A binder for this site on a RelE/StbE family mRNA interferase toxin from Spirochaetota had to reconcile two kinds of chemistry. Hydrophobic side chains from helices and a neighboring strand favored burial, while the lysines and carboxylates among them would need polar partners in exchange for any water they lost. The effects described here, like the structures, came from models and were not tested by experiment.

The target sequence was: MTVKKYKINIYPSAEKDLLEIKEYFVNKLKTSPNNLFQKFYDSLDLLEFNPTIHSLVKDTYLNQLGYRMYPIDNFLVFYVIVNDEIQIHRFLYGKRDYLLIL

The starting binder, a 123-residue nanobody, was: QVQLVESGGGLVQAGGSLRLSCAASESISSFRSVGWFRQAPGPEREFVATIFLIVDSGYYRNSVKGRFTISRDNAKNTVYLQMNNMKPEDTAVYYCAANKSTRLFWSNDYDYWGQGTQVTVSS

This is the structural model for those sequences.
């Protein structure tokens, strides 16, 4: 058993997702996304020490690519583990068909 | 060469406030994140707060949430840490750090570091 700390890499695609969420909250909902973003950042802290805590995606193709996912409120985080790195690929509204956009 | 310079440290009584400044030698919009770390007597620097500049979002260590606020002034190339309702356990050397990548999110492996400024909170 290892107590290895993994590196977090927030991919540009996930950063774009965060910006789109912020624009939606501010422009459409007229409210702050800060609480959602705090939960998202907190979840990354947990991943650093336990990268496999969340299940692989069940879709055969995404599963073979190593995608894992977990919810934060009504959103889904998608990530992969490559060597010592946790790559955060997407942060998407959970009712979207992520098979169409991954 | 990027340089970060902290200022605004000093002595404050418990319950008081201080504002730290981190002035950068280049535009802060060239960074993806700028954060504050602190080191009290002990082995490691601890994360305090960071601002993610693309989304203009602050993230805070739990013990400072609601008391500390991180913000920026692009025109002055400066990031601020407003520290309110300060407690003796906030006593530390505070360091500004900046990153052009988010890969080492909580790491002391930030690309650029300031020299530190002492903050002392008397009881």
């Amino acid at each position: 058993m290892t107590v290895k700390k993994y590196k977090i890499n927030i991919y540009p695609s996930a950063e774009k997702d965060l910006l789109e969420i912020k624009e939606y909250f501010v422009n459409k909902l007229k409210t702050s996304p800060n609480n959602l973003f705090q939960k998202f950042y907190d979840s990354l802290d947990l991943l650093e020490f336990n990268p496999t805590i969340h299940s692989l995606v069940k879709d055969t193709y995404l599963n073979q690519l190593g995608y894992r996912m977990y919810p934060i409120d009504n959103f889904l985080v998608f990530y992969v583990i490559v060597n010592d790195e946790i790559q955060i690929h997407r942060f998407l509204y959970g009712k979207r068909d992520y098979l169409l956009i991954l | 060469q990027v340089q970060l310079v902290e200022s605004g440290g000093g002595l404050v009584q418990a319950g008081g406030s201080l504002r730290l400044s981190c002035a950068a030698s280049e535009s802060i919009s060239s960074f993806r994140s700028v954060g504050w770390f602190r080191q009290a007597p002990g082995p490691e620097r601890e994360f305090v707060a960071t601002i993610f500049l693309i989304v203009d979002s602050g993230y805070y260590r739990n013990s400072v949430k609601g008391r500390f606020t991180i913000s920026r002034d692009n025109a002055k190339n400066t990031v601020y840490l407003q520290m309110n309702n300060m407690k003796p356990e906030d006593t530390a050397v505070y360091y500004c750090a900046a990153n052009k990548s988010t890969r080492l999110f909580w790491s002391n492996d930030y690309d650029y570091w300031g020299q530190g400024t002492q903050v002392t909170v008397s009881s």

Residues were numbered sequentially along each chain, without an antibody numbering scheme. In the starting complex, binder Arg32 in CDR1 formed a salt bridge with target Glu15. In CDR2, Phe52 and Tyr59 rested on target Tyr41, and Val55 on target Leu18 and Leu19. CDR3 reached the target's strand through Arg103 and Phe105, and a helix through Trp106. A script chose the mutations, building each candidate on the best design so far.

The first candidate, G58Y with Y59Q in CDR2, was predicted to bind far worse than the starting design. Binder Gly58 had hydrogen-bonded through its backbone to target Gln38, while Tyr59 had covered target Tyr41 and Asp42 and hydrogen-bonded to the latter. No reliable complex emerged, so the loss of one ring could not be separated from the insertion of another.

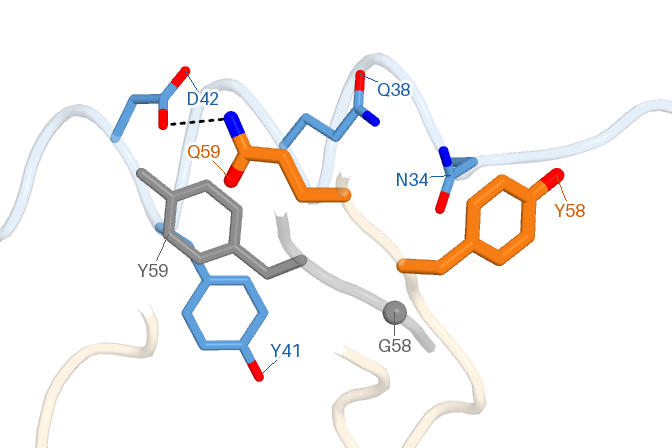
Y59Q and G58Y are shown near target Gln38, Tyr41 and Asp42, with old side chains gray, new ones orange and target residues blue. Dashes in these pictures mark polar contacts in a single prediction; only those that persist from model to model count as bonds in the text.

With D56T and S57N, also in CDR2, predicted affinity was much lower. Binder Asp56 had only grazed target Lys22, and Ser57 had lain at the edge of target Asn34, Phe37 and Tyr41. Such light contacts did not explain why the model could no longer place the binder with confidence.

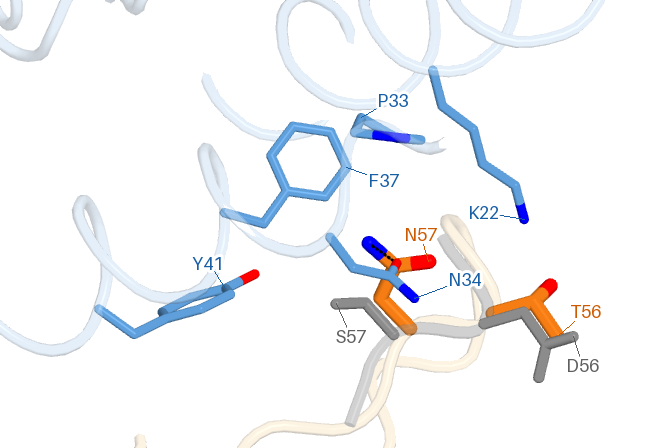
S57N and D56T are shown near target Lys22, Asn34, Phe37 and Tyr41.

R103G and F105T in CDR3 were predicted to improve binding. Binder Arg103 gave up its packing on target Asn9, and position 105 exchanged a hydrophobic contact with target Ile10 for a threonine hydrogen bond to Asp45. Binder Leu104 now reached target Leu44, Trp106 moved from target Asp45 to Lys5, and Ile54 met target Leu19. Shedding two large side chains may have let the loop settle differently, and both mutations were carried forward.

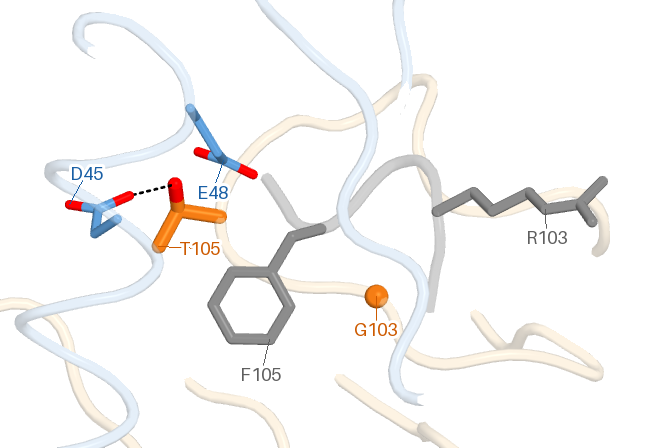
F105T and R103G are shown near target Asp45 and Glu48, with the old binder laid onto the new pose.

G58T in CDR2 and N108D in CDR3 made the next candidate far more likely to bind, by the model. Binder Thr58 kept the backbone hydrogen bond to target Gln38. Where Asn108 had merely brushed target Lys5, Asp108 formed a salt bridge with it and a backbone hydrogen bond to target Lys7. In CDR2, the Asp56 backbone gained a bond to target Lys22, and Ser57 gained one to target Tyr41. Charge pairing was a plausible contributor, though neither mutation was tested alone. This became the best design so far.

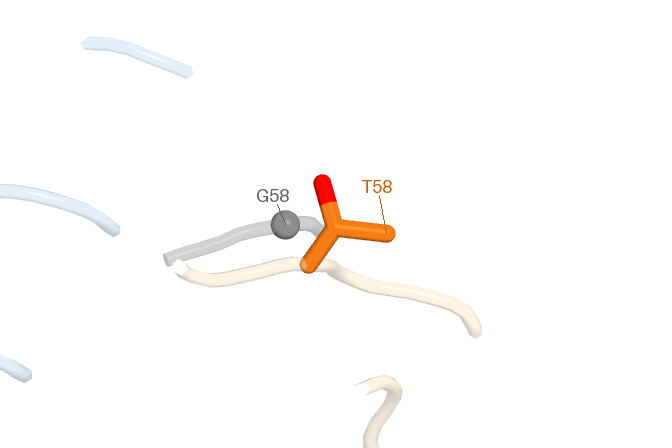
G58T is shown, with no target residue close enough to be drawn.

The combination of I54R in CDR2 with S101K and D109Y in CDR3 was predicted to destabilize the complex severely. Binder Ile54 had lain against target Glu15, Ser101 had skimmed target Asn9, and Asp109 had paired with target Lys5 despite the nearby Glu48. The candidate had no dependable pose. Removing an acid and adding a lysine near the target's own lysines may have been unfavorable.

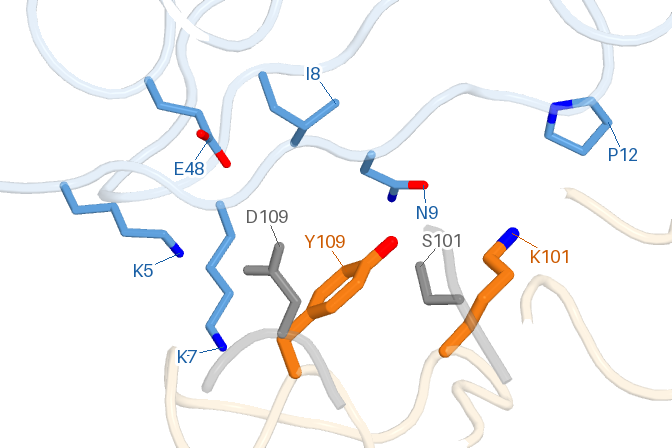
D109Y and S101K are shown near target Lys5, Lys7, Asn9 and Glu48, with the variant laid onto the earlier design's pose.

F52R and S57A in CDR2, together with T105D in CDR3, were predicted to impair binding greatly. The pose shifted, and two salt bridges appeared, from binder Arg52 to target Glu15 and from Asp105 to target Lys5. However, Ala57 could not hydrogen-bond to target Tyr41, and Asp105 lost the threonine's bond to target Asp45 while approaching Glu48. The new ion pairs apparently could not repay the lost bonds and the crowding of like charges.

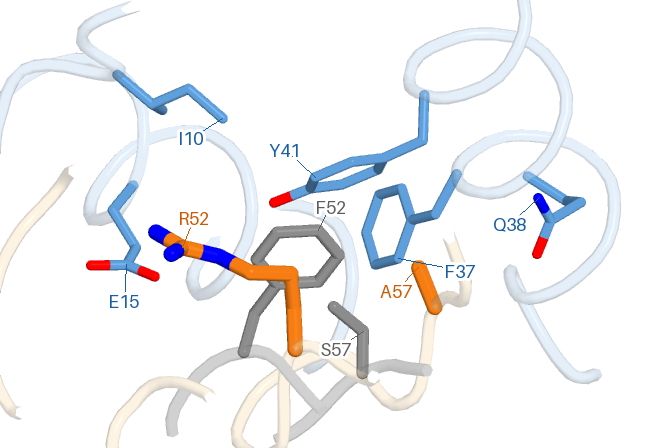
S57A and F52R are shown near target Ile10, Glu15, Phe37 and Tyr41.

Predicted affinity was far lower for the CDR2 pair I54D and Y59M, which yielded no trustworthy binding geometry. Aspartate put a negative charge where binder Ile54 had touched target Glu15. Methionine lacked both the ring with which Tyr59 had covered target Gln38, Tyr41 and Asp42 and any group suited to hydrogen-bonding with that acid. Either change could have been responsible.

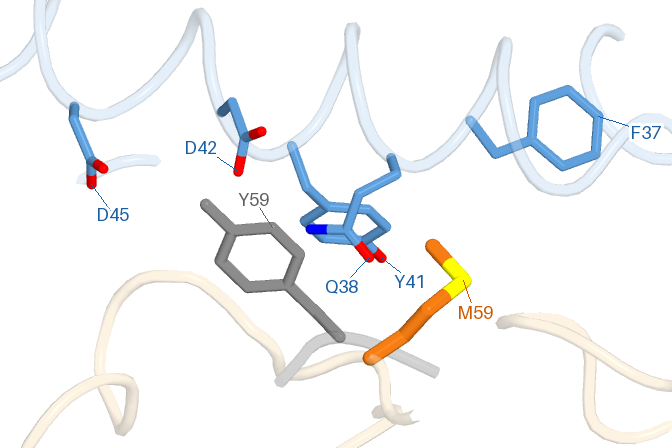
Y59M is shown near target Gln38, Tyr41 and Asp42.

A candidate bearing D56K and Y59F in CDR2 and T102F in CDR3 was predicted to bind much worse. Binder Lys56 lost the backbone bond to target Lys22, possibly through repulsion. Phe59, lacking a hydroxyl, lost the bond to target Asp42 and packed only on Gln38. Phe102 spread across target Ile8, Ile10, Tyr41 and Leu44 but gave up the threonine's bond to the Ile10 backbone. Wider hydrophobic contact evidently did not compensate.

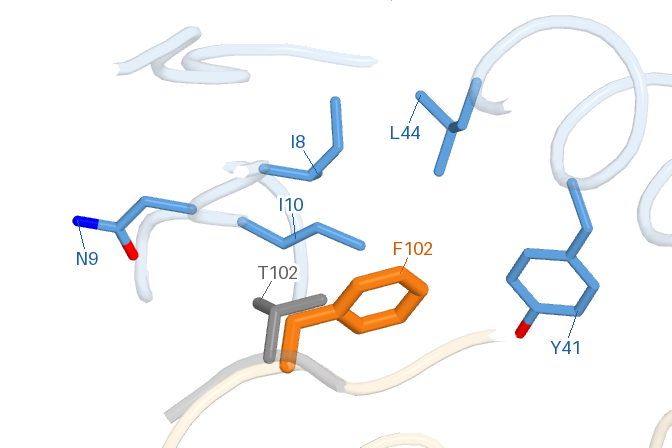
T102F is shown near target Ile8, Ile10, Tyr41 and Leu44.

V55F with Y59N left the nanobody much less likely to bind, by the model. Binder Val55 had fitted against target Glu15 and Leu18, with its backbone bonded to Lys22. A phenyl ring may have been too large there, and asparagine too short to replace Tyr59 across the adjacent helix, but no credible pose was available to check either idea.

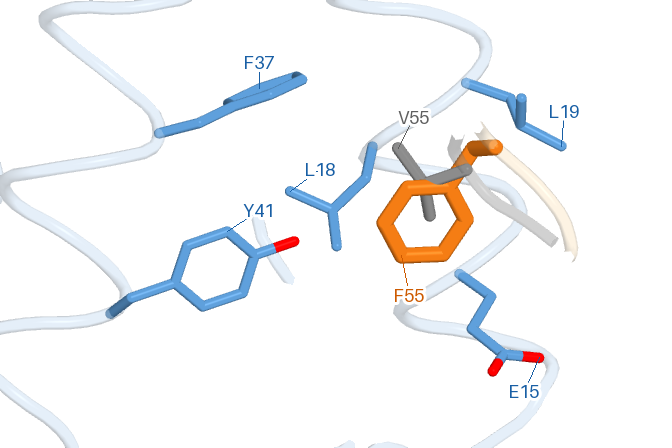
V55F is shown near target Glu15, Leu18, Leu19 and Phe37, with the variant laid onto the earlier design's pose.

T102S and T105L in CDR3 left predicted affinity about the same. Binder Ser102 lost the threonine's hold on target Ile8 and Ile10. Leu105 abandoned target Asp45 and took over both isoleucines, bonding backbone to backbone with Ile8, while binder Gly103 did likewise with Ile10. The loop seemed to have found an equivalent way to cover the strand, and the mutations were not retained.

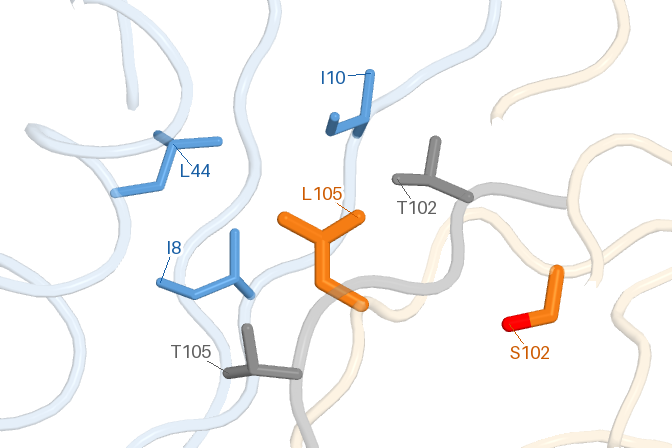
T105L and T102S are shown near target Ile8, Ile10 and Leu44, with the old binder laid onto the new pose.

The pair T58V and D108Q was predicted to impair binding. Binder Val58 preserved the backbone bond to target Gln38, whereas neutral Gln108 lost both the salt bridge to target Lys5 and the bond to Lys7. The contacts pointed to position 108 as the likelier cause.

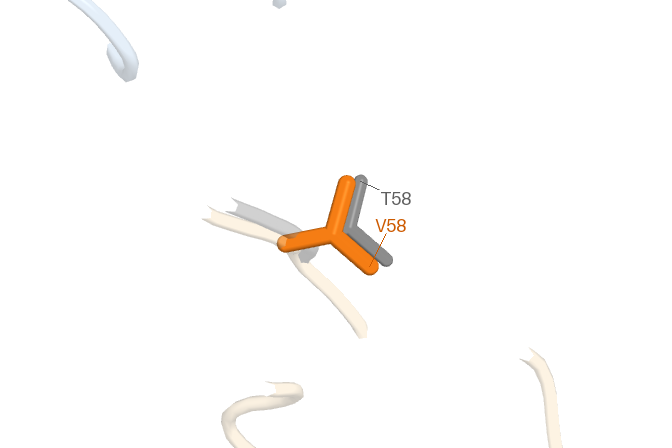
T58V is shown, with no target residue near enough to appear.

L104R, T105S and D109N, all in CDR3, were predicted to destabilize the complex. Binder Leu104 had packed on target Leu44 and Asp45, but arginine scarcely reached the surface, at Ile8. Ser105 let go of target Asp45, and Asn109 traded the Lys5 salt bridge for packing on target Lys7. Binder Trp106 moved onto target Tyr41, Leu44 and Asp45, perhaps limiting the damage.

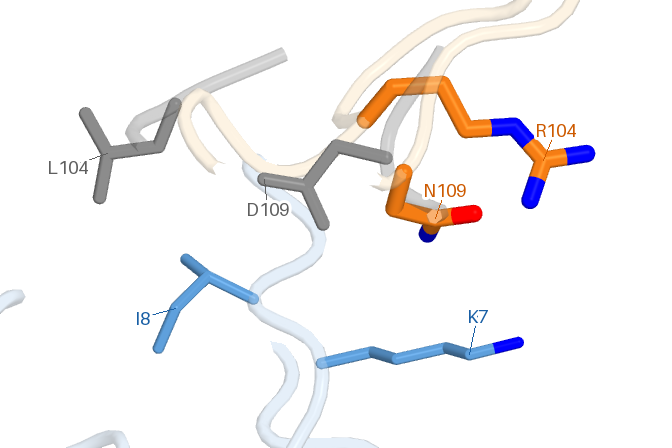
L104R and D109N are shown near target Lys7 and Ile8, with the old binder laid onto the new pose.

For F52Y and D56E in CDR2, predicted affinity was far lower. Binder Tyr52 stayed on target Tyr41, added packing on Ile10 and hydrogen-bonded to Glu15. Yet Glu56 lost the backbone bond to target Lys22, and binder Thr102 lost its bond to target Ile10. Even these conservative changes appeared to disturb how both loops sat.

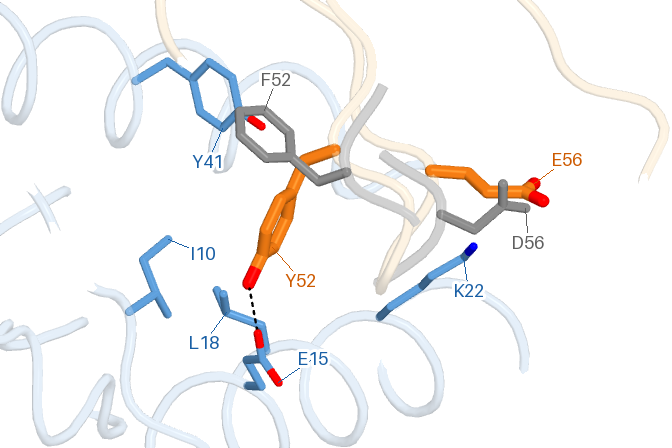
F52Y and D56E are shown near target Ile10, Glu15, Lys22 and Tyr41.

S101A and T102A in CDR3 were predicted to bind far worse than the residues they replaced. Binder Ser101 had made little contact to lose, but Ala102 kept only a glancing touch on target Ile10, without the threonine's hydrogen bond or its packing on Ile8. Binder Asp108 also lost its bond to target Lys7. Unlike in the T102S candidate, no neighbor took over the strand, which may explain the difference.

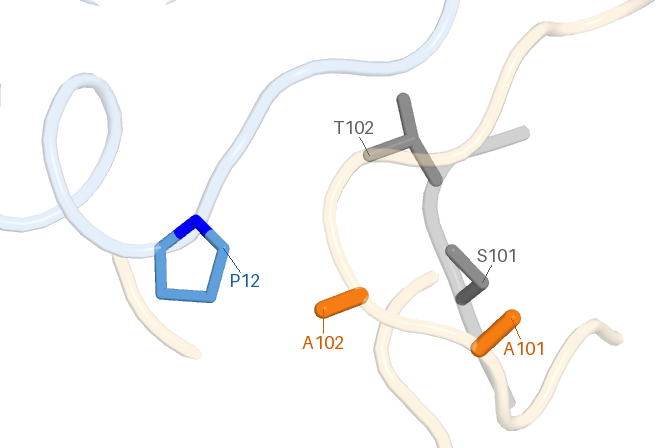
T102A and S101A are shown near target Pro12, with the old binder laid onto the new pose.

When F52Y was paired with D108N, the model judged the nanobody far less likely to bind. Binder Tyr52 again bonded to target Glu15, and position 56 again lost its bond to target Lys22, suggesting that the added hydroxyl displaced CDR2. Asn108, the uncharged counterpart of aspartate, held neither target Lys5 nor Lys7.

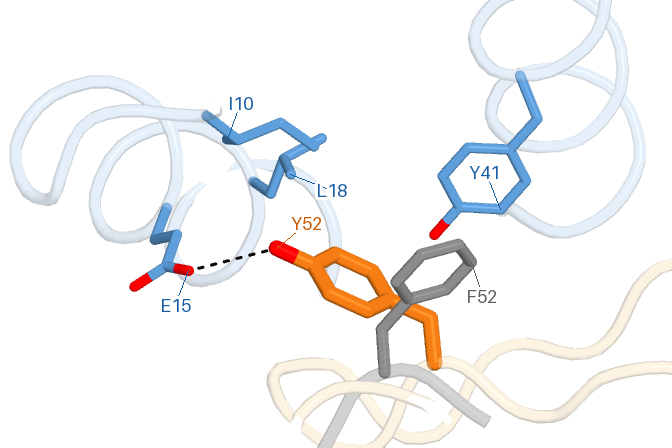
F52Y is shown near target Ile10, Glu15, Leu18 and Tyr41.

I54T and Y59H in CDR2 were predicted to destabilize the complex markedly. Binder His59 kept the hydrogen bond to target Asp42 and packed on Gln38 and Tyr41, though no longer on Asp42. The smaller Thr54 only skimmed target Glu15 and Leu19, and the binder's backbone bonds to target Lys22 from Asp56 and to target Lys7 from Asp108 disappeared. Preserving the bond to Asp42 was apparently insufficient.

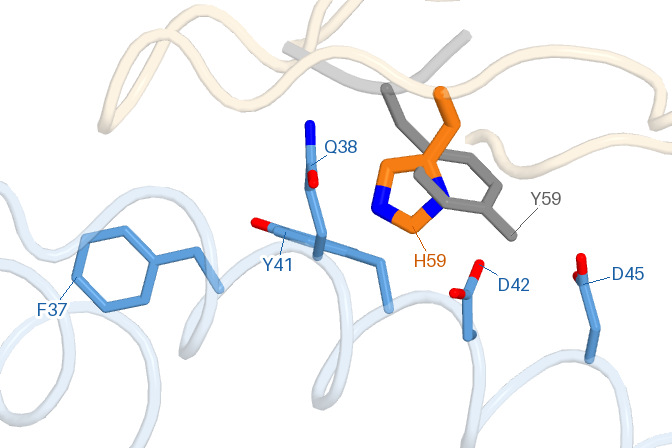
Y59H is shown near target Gln38, Tyr41 and Asp42.

R32N in CDR1 and D108W in CDR3 gave a much lower predicted affinity. Binder Asn32 could not replace the arginine's salt bridge to target Glu15, and Trp108 made only marginal contact with target Lys5. The pose shifted, bringing binder Leu104 onto target Ile10, plausibly because two separate charge anchors had been released together.

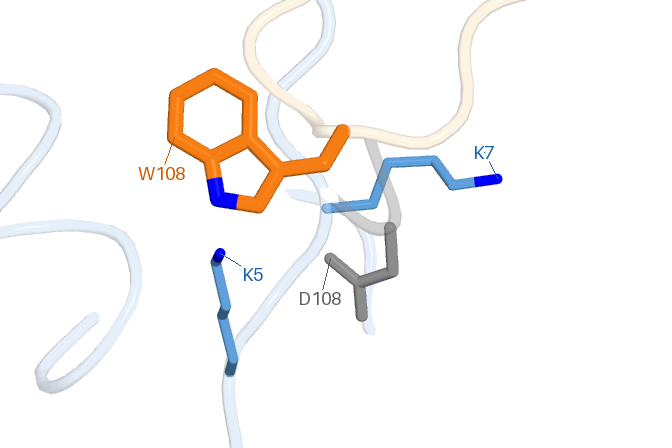
D108W is shown near target Lys5 and Lys7.

The candidate with I54Y in CDR2 and N99G and W106N in CDR3 was predicted to bind better. Binder Tyr54 spanned target Glu15 and Leu19, where isoleucine had packed only on Glu15. Position 99 had no lasting target contact before or after. Asn106 gave up the tryptophan's contacts with target Glu48 and Phe49, but stayed on Lys5 and bonded to the Tyr6 backbone. Binder Thr102 now paired backbone to backbone with target Ile10 and bonded to Glu15, while Leu104 gained target Tyr41. Broader helix coverage and a closer fit to the strand may both have helped, and all three mutations were kept.

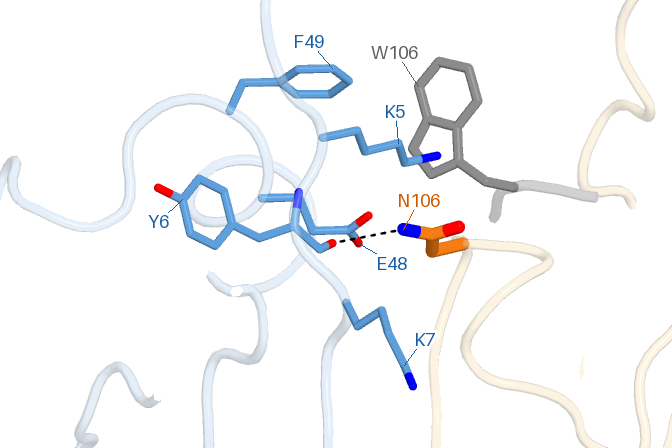
W106N is shown near target Lys5, Tyr6, Glu48 and Phe49.

Y54N and S57Y in CDR2, with N106K in CDR3, were predicted to impair binding severely. Binder Asn54 bonded to target Glu15 but left Leu19 uncovered. Tyr57 replaced the serine's bond to target Tyr41 with packing and with bonds to the backbone of Asn34 and Gln38, while binder Thr58 lost its own bond to Gln38. Lys106 left target Lys5 and Tyr6 for Glu48, perhaps repelled by one charge and drawn by the other. The mutations were discarded.

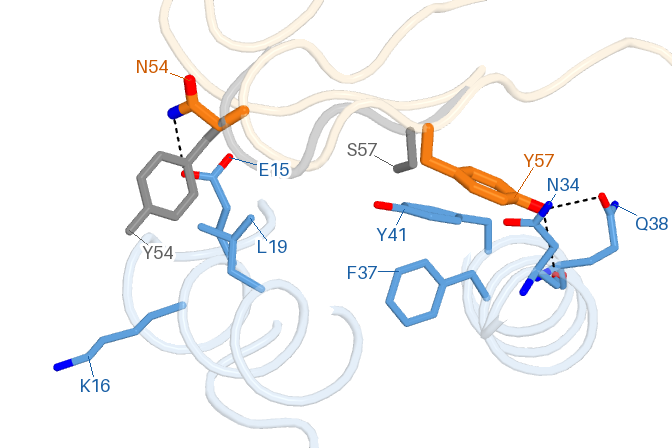
S57Y and Y54N are shown near target Glu15, Leu19, Asn34, Gln38 and Tyr41.

The best design overall therefore carried I54Y, G58T, N99G, R103G, F105T, W106N and N108D. It had a confidently modelled interface and was predicted to bind far better than the starting nanobody.

Its sequence was: QVQLVESGGGLVQAGGSLRLSCAASESISSFRSVGWFRQAPGPEREFVATIFLYVDSTYYRNSVKGRFTISRDNAKNTVYLQMNNMKPEDTAVYYCAAGKSTGLTNSDDYDYWGQGTQVTVSS

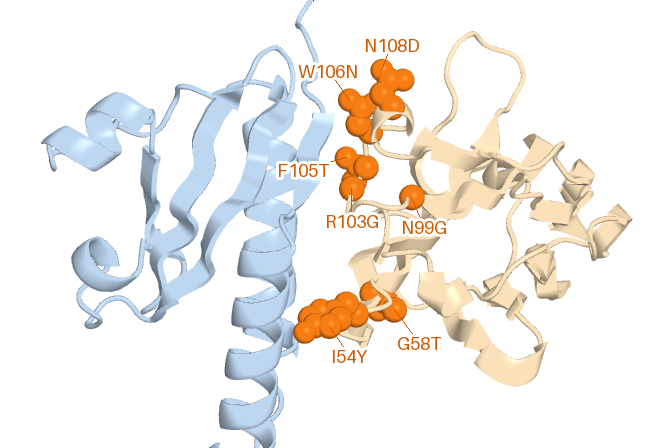
The whole final complex is shown with the target pale blue, the binder pale orange and the side chains that differ from the start as orange spheres.

The predictions favored a binder that held the target's helices with CDR2 and its strand with CDR3, although the grouped mutations left individual preferences as inferences. On the helices, they favored binder Phe52 and Tyr59 over target Tyr41, with the Tyr59 hydroxyl on Asp42, a broad ring at 54 reaching target Leu19, and a compact Val55 on target Leu18. Binder Arg32 supplied a positive charge for target Glu15, Ser57 a small hydroxyl for target Tyr41, and the backbone at 55, 56 and 58 the bonds to target Lys22 and Gln38.

In CDR3, they favored covering target Ile8 and Ile10 and hydrogen-bonding to the strand's backbone, as binder Thr102, Leu104 and Asp109 did in the final complex. Glycine suited 103, and modest, neutral polar residues suited 105 and 106, between target Lys5 and the acids Asp45 and Glu48. Aspartate was preferred at 108, near the target's lysines, although it ended up packing on Lys7 without the earlier salt bridge. The predictions argued against replacing Tyr59, adding a hydroxyl at 52, neutralizing 108, placing like charges together, or buying new side-chain contacts at the expense of established backbone hydrogen bonds.